User: Which surface does this minibinder cover on its target, the N-terminal domain of an actinomycete resolvase?

Target: MDNAIIYARSAGNSEQQVKRQRKLCRSYLREVGLTEVGFVAEYGHPGRGLSVVVNAAASKGATEVIICDLSRLGRTSLVNLKNSNLLEEAGLTIHVAAGIVSGPVTDDDIRDKMLLFAETDLNTLYGDDVTER

Starting binder: MSERLVRYLNQIAFNYGLDVIREGLDLNELKEVLEEHKRHLSPEEFREFIRKYGPIHLEEARKVGKEEEVREILEEVLR

A model of the two together, with the target as the first chain:
């Protein structure tokens, strides 16, 4: 039985949204058989709260981090990739509890994001002629 | 683009849009997120995103009295 940290975030300083996210993440944890050993709430942009998650995971022996949906890690693809990498480099498996797709975020998902950003950079440097779609 | 990546990106844009509407954030943030999402997708992929999830954004907007404003944003990004 693996230990998990729940990470919740509200951009609008909503305690109600954070409580709702924790509730959804707890339902997910029960379904997949993970144990909640910590809860981190962040208000505003994702940042220091993710460092708190990493530190809590190390101190409490957690290998899993649960978020309600992927937008918790950022509103843009670049920020989301950065934060996903931060958590995974710390040895944590990221789980999405509720959203279009629930379950663990795989290495293939991260690789696909990296390929998207490489393509976007080419569009920025060389214009639409290279990858227009 | 891989189907998994499209679903990943859709989840970010869809759920952030719900937050903007439900939490009463500046609706210009919804427009910005949708425009950014549009830049990452093909026109067909973006139209399918709006077809599937736009009605949900509109329903949430109706609950908070902002349906017309959100409708205008959705129409604008589809141009």
């Amino acid at each position: 039985m693996d230990n998990a940290i729940i990470y919740a975030r509200s951009a609008g300083n909503s305690e109600q949204q954070v409580k709702r996210q924790r509730k959804l993440c707890r339902s997910y944890l029960r379904e997949v058989g993970l144990t909640e050993v910590g809860f981190v709430a962040e208000y505003g942009h994702p940042g220091r709260g993710l460092s708190v998650v990493v530190n809590a995971a190390a101190s409490k022996g957690a290998t899993e981090v649960i978020i309600c949906d992927l937008s918790r890690l950022g509103r843009t693809s670049l920020v989301n990739l950065k934060n996903s990498n931060l958590l995974e480099e710390a040895g944590l498996t990221i789980h999405v509890a509720a959203g279009i797709v629930s379950g663990p975020v795989t290495d293939d998902d991260i690789r696909d994001k990296m390929l998207l950003f490489a393509e976007t950079d080419l569009n920025t440097l060389y214009g639409d002629d290279v990858t227009e779609r | 683009m891989s189907e998994r990546l499209v679903r990943y990106l859709n989840q970010i844009a869809f759920n952030y849009g719900l937050d903007v509407i439900r939490e009463g954030l500046d609706l210009n943030e919804l427009k910005e997120v949708l425009e950014e999402h549009k830049r990452h997708l093909s026109p067909e992929e973006f139209r399918e995103f709006i077809r599937k999830y736009g009605p949900i954004h509109l329903e949430e907007a109706r609950k908070v009295g902002k349906e017309e404003e959100v409708r205008e944003i959705l129409e604008e990004v589809l141009r």

Reply: The binder's first helix lies across the target's Leu70, the Gly99–Val101 loop and the helix bearing Lys113, reaching toward Ser10 and Gln17. Its second helix passes the target's Arg75. Structures and outcomes here all come from computer prediction, with nothing measured in a lab. Each round starts from the best design so far, and replacements stay only if they improve on it.

User: The first round is Y8R. The binder's Tyr8 rests on the target's Leu70 and hydrogen-bonds to Asn80, Ser84 and Lys113. What happens?

Reply: It ranks worse, and the binder has no reliable placement. Arginine may suit Leu70 poorly and repel Lys113.

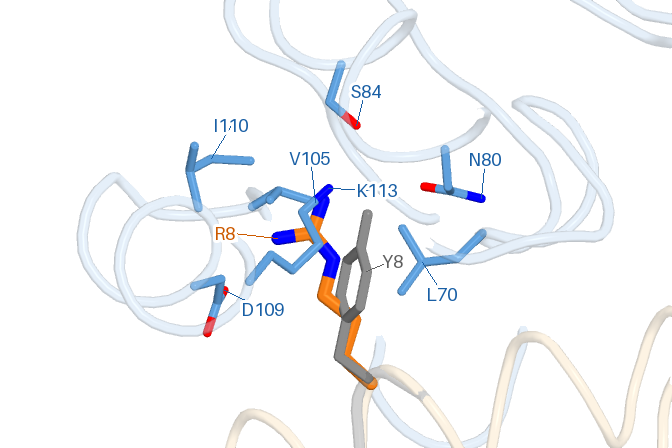
Y8R laid onto the earlier pose near Leu70, Asn80 and Lys113, with the old side chain gray, the new one orange and target residues blue. Dashes in these pictures mark polar contacts in a single prediction; the text counts only contacts that most of the models share.

User: What about R22D? The binder's Arg22 sits near the target's Arg20, a like charge.

Reply: The variant is predicted to bind more weakly, with an uncertain pose. Reversing the charge looks helpful, so the contacts don't explain this.

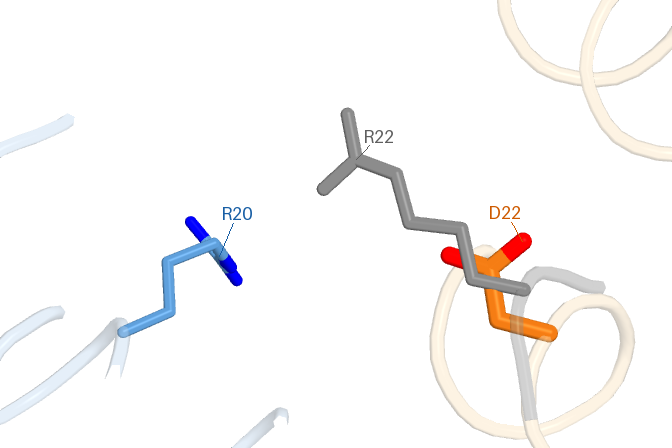
R22D beside the target's Arg20.

User: And L9W, where the binder's leucine touches the target's Leu116?

Reply: That is computed to be unfavorable. No dependable pose emerges, perhaps because tryptophan is too bulky.

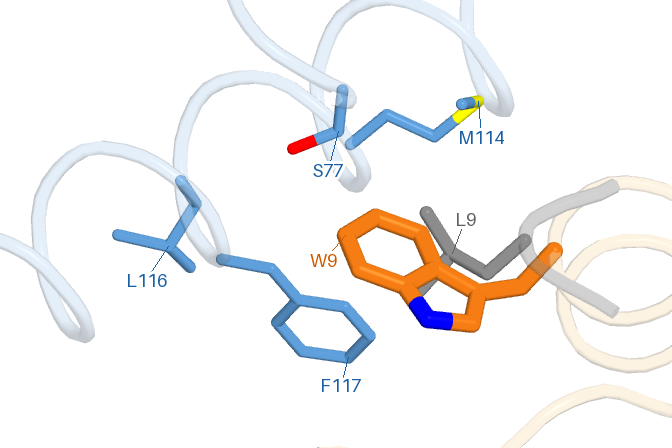
L9W near the target's Leu116 and Phe117.

User: Next is Q11D. The binder's Gln11 lies against the target's Leu70, Gly99 and Ile100, hydrogen-bonding to the backbone of Leu70 and Val101.

Reply: This is predicted to bind far more tightly and is carried forward. Asp11 keeps those contacts and adds a bond to the target's Ile100 backbone, as does the binder's Arg7, though Tyr8 loses some hydrogen bonds. A short carboxylate probably fits these backbone NH groups well enough to outweigh the target's nearby Asp69.

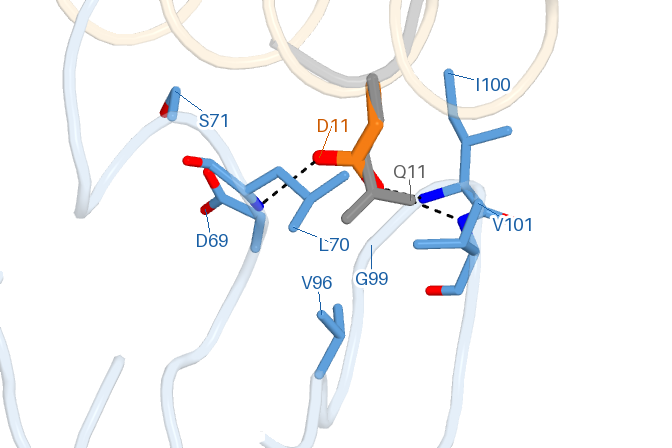
Q11D among the target's Asp69, Leu70, Ile100 and Val101.

User: How do N15G and L25Q fare together? The binder's Asn15 contacts the target's Asp69, while Leu25 grazes Ala11 and Gly12.

Reply: The pair ranks far worse. Gly15 only skims Asp69, and Gln25 remains marginal. Glycine may loosen the helix, but either replacement could be responsible.

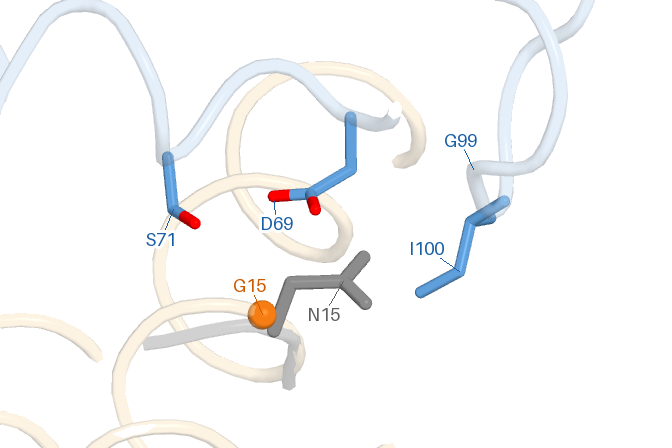
N15G near the target's Asp69 and Ser71.

User: What of L5D with D11H? The binder's Leu5 leans on the target's Lys113, and Asp11 holds those backbone groups.

Reply: Much weaker binding is predicted, and the pose becomes uncertain. Losing either the leucine's hydrophobic surface or the carboxylate could account for it.

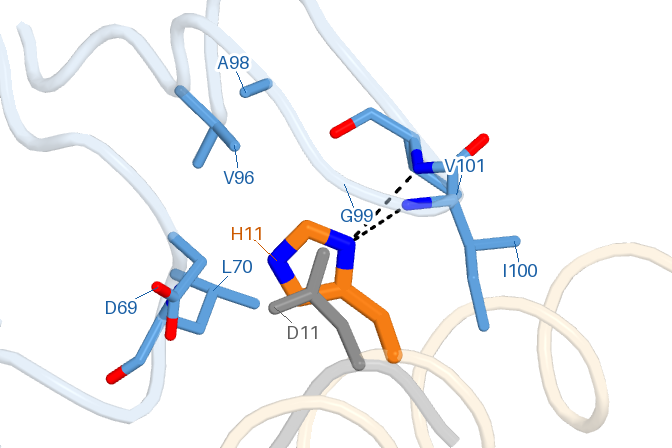
D11H by the target's Leu70, Ile100 and Val101.

User: Then come N10S and N28K. The binder's Asn10 brushes the target's Ile100, and Asn28, in helix two, has no lasting contact.

Reply: They rank better, and both join the best design so far. The new serine still just brushes Ile100 and the lysine finds no steady partner, so the contacts reveal neither the reason nor which one matters.

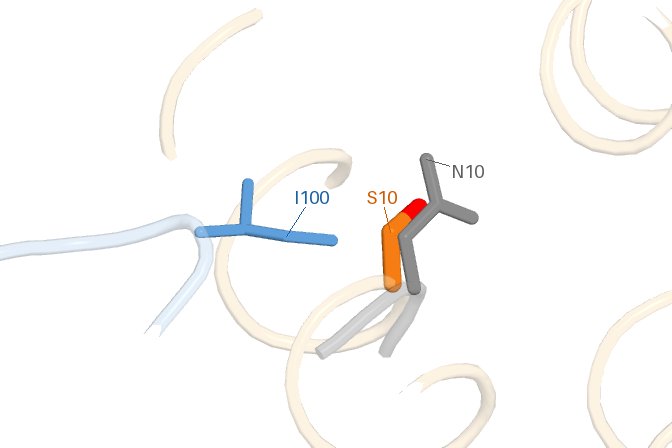
N10S beside the target's Ile100.

User: And Y16Q with D19Y? The binder's Tyr16 lies on the target's Arg75, and Asp19 forms a salt bridge with Arg72.

Reply: The ranking is about level, so neither is kept. Gln16 stays against Arg75 and hydrogen-bonds to Arg72. Tyr19 meets the target's Gln17 and Arg72 and bonds to Asp69. These gains may offset the lost salt bridge.

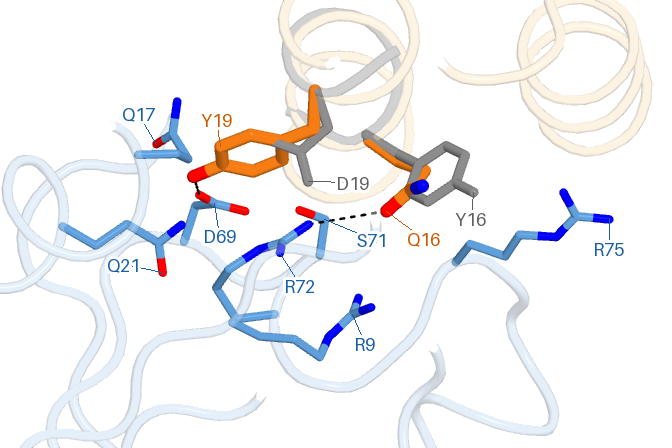
D19Y and Y16Q with the target's Gln17, Asp69, Arg72 and Arg75.

User: What does L9M do? The binder's Leu9 now sits against the target's Phe117.

Reply: It is computed to be unfavorable. Met9 only grazes the target's Leu116, and the binder's Arg4 loses its salt bridge to Asp107. Given tryptophan's result too, leucine's compact shape seems to matter.

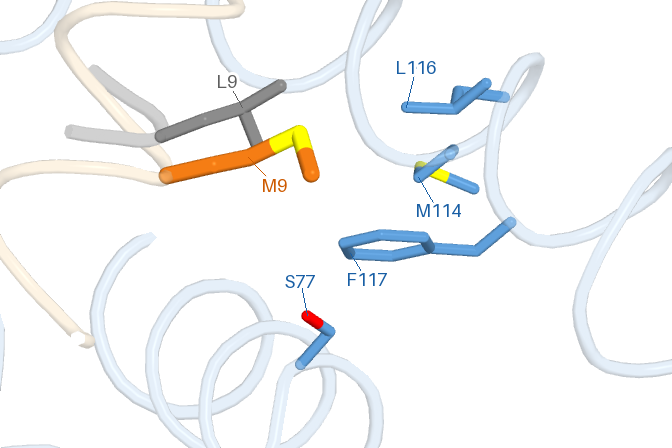
L9M near the target's Leu116 and Phe117.

User: How about F14I, where the binder's ring covers the target's Ile100?

Reply: The design is predicted to bind far more weakly. Ile14 still reaches Ile100, but the binder's Glu29 loses its salt bridge to the target's Arg75. Trading a broad ring for a beta-branched side chain may shift the binder's seating.

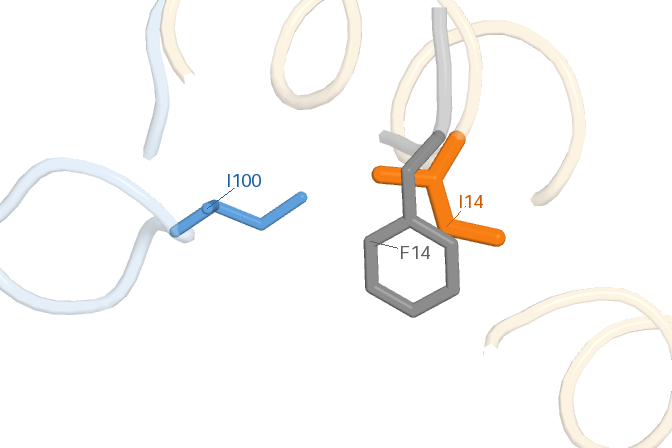
F14I against the target's Ile100.

User: And L25I? This binder loop residue rests on the target's Ala11.

Reply: It ranks worse. Ile25 touches both Ala11 and Gly12, so the contacts offer no explanation.

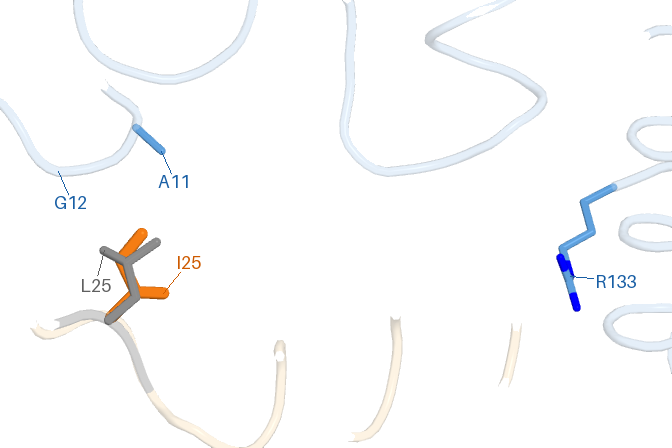
L25I by the target's Ala11 and Gly12.

User: What about D11N? The binder's Asp11 bonds to the backbone of the target's Leu70, Ile100 and Val101.

Reply: Weaker binding is predicted. Of these partners, Asn11 keeps only Leu70, and the binder's Phe14 leaves Ile100. The amide matches aspartate in size but probably accepts hydrogen bonds less well.

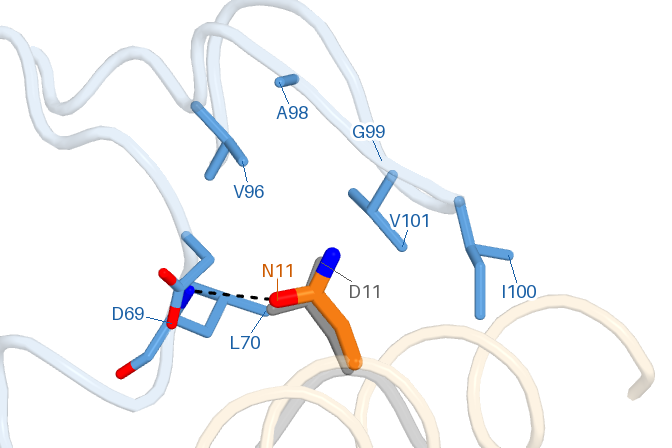
D11N with the target's Leu70, Ile100 and Val101.

User: And D11M, replacing the same backbone-bonding aspartate?

Reply: That ranks far worse, with no trustworthy pose. Methionine is longer and largely nonpolar, likely leaving the target's backbone groups without partners.

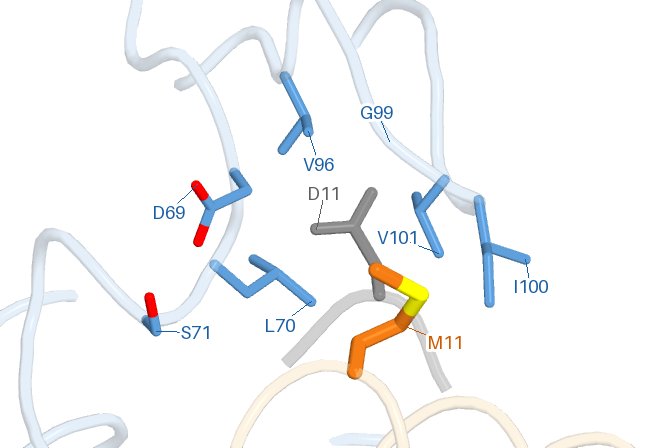
D11M facing the target's Leu70 and Gly99–Val101.

User: What if D11E comes with E29K? Asp11 has those same bonds, and the binder's Glu29 pairs with the target's Arg75.

Reply: Together they are computed to be strongly unfavorable. Glu11 bonds to the backbone of Ile100 and Val101 but not Leu70, and Lys29 has no stable contact. Extra length, the lost salt bridge or both could be the cause.

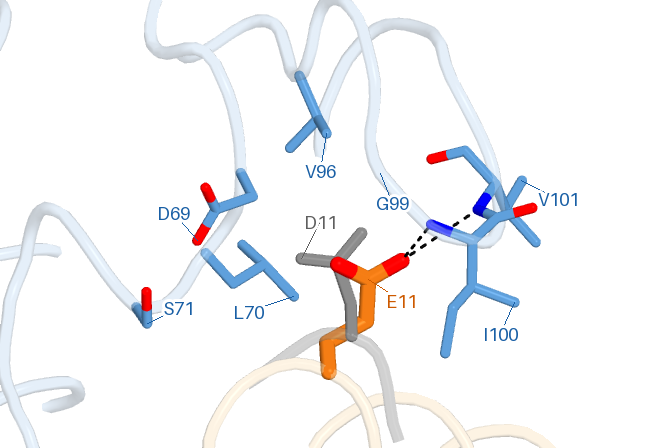
D11E near the target's Leu70, Ile100 and Val101.

User: How does Y16K do, with the binder's tyrosine lying on the target's Arg75?

Reply: It is predicted to bind much more weakly. Lys16 still touches Arg75, while the binder's Arg4 trades the target's Asp107 for Asp109 and Asp112. Neutral glutamine is tolerated here alongside D19Y, which points to charge repulsion.

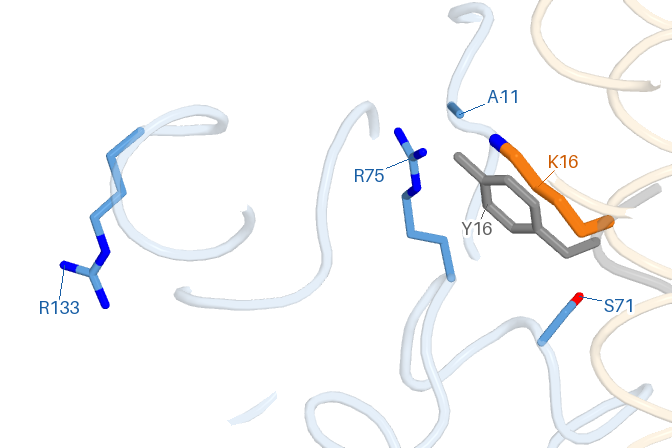
Y16K beside the target's Arg75.

User: And E23R with E29D? The binder's Glu23 hydrogen-bonds to the target's Ser10 and the backbone of Ala11 and Gly12, while Glu29 pairs with Arg75.

Reply: This combination ranks far worse. Arg23 retains only a contact with the target's Gln17, and Asp29 has no steady partner. Arginine probably cannot accept those hydrogen bonds, and aspartate may be too short, but their effects can't be separated.

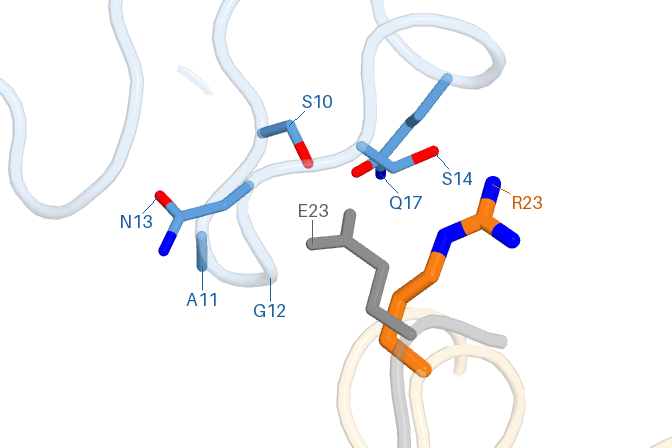
E23R near the target's Ser10, Ala11, Gly12 and Gln17.

User: What about Y8E? The binder's Tyr8 now nestles against the target's Leu70 and Ile110.

Reply: The computed effect is unfavorable. Glu8 touches Leu70 and Val101 but loses Ile110. With both charges ranking below tyrosine, this hydrophobic patch seems to prefer the ring.

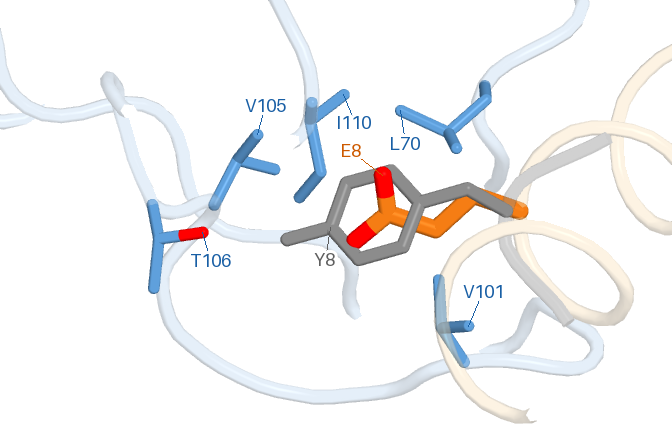
Y8E among the target's Leu70, Val101 and Ile110.

User: Which design comes out best overall?

Reply: The one carrying Q11D, N10S and N28K. It ranks far better than the start, and its predicted interface is confident.

Final binder: MSERLVRYLSDIAFNYGLDVIREGLDLKELKEVLEEHKRHLSPEEFREFIRKYGPIHLEEARKVGKEEEVREILEEVLR

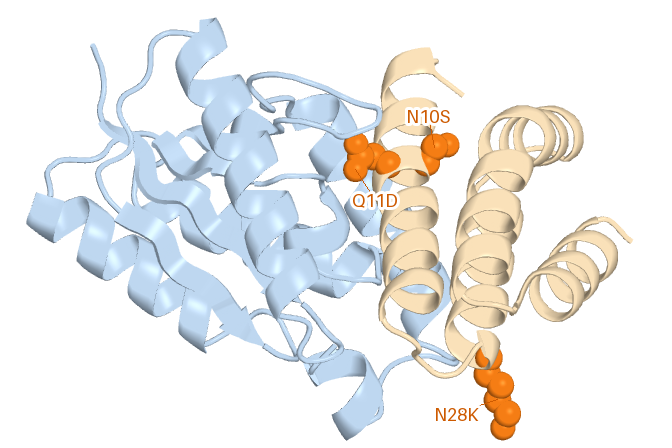
The final complex, with the target pale blue, the binder pale orange and side chains that differ from the start as orange spheres.

User: So what does this target want from a binder?

Reply: Above all, the predictions favor aspartate at binder position 11, accepting hydrogen bonds from the backbone of the target's Leu70, Ile100 and Val101. Amides and methionine do worse there.

Around it, they favor aromatic rings at binder position 8, against the target's Leu70 and Ile110, and at 14, against Ile100. Leucine is preferred at 9, against the target's Phe117, and at 25, beside Ala11. Position 16 seems to need an uncharged side chain next to the target's Arg75. Glutamates at 23, for the target's Ser10–Gly12, and at 29, for Arg75, look worth keeping, though that evidence comes from paired replacements.

The predictions argue against charge at binder position 8, extra bulk at 9, positive charge facing the target's Arg75, and assuming that a like-charge neighbor needs fixing, since both Asp11 and Arg22 have one in the best design.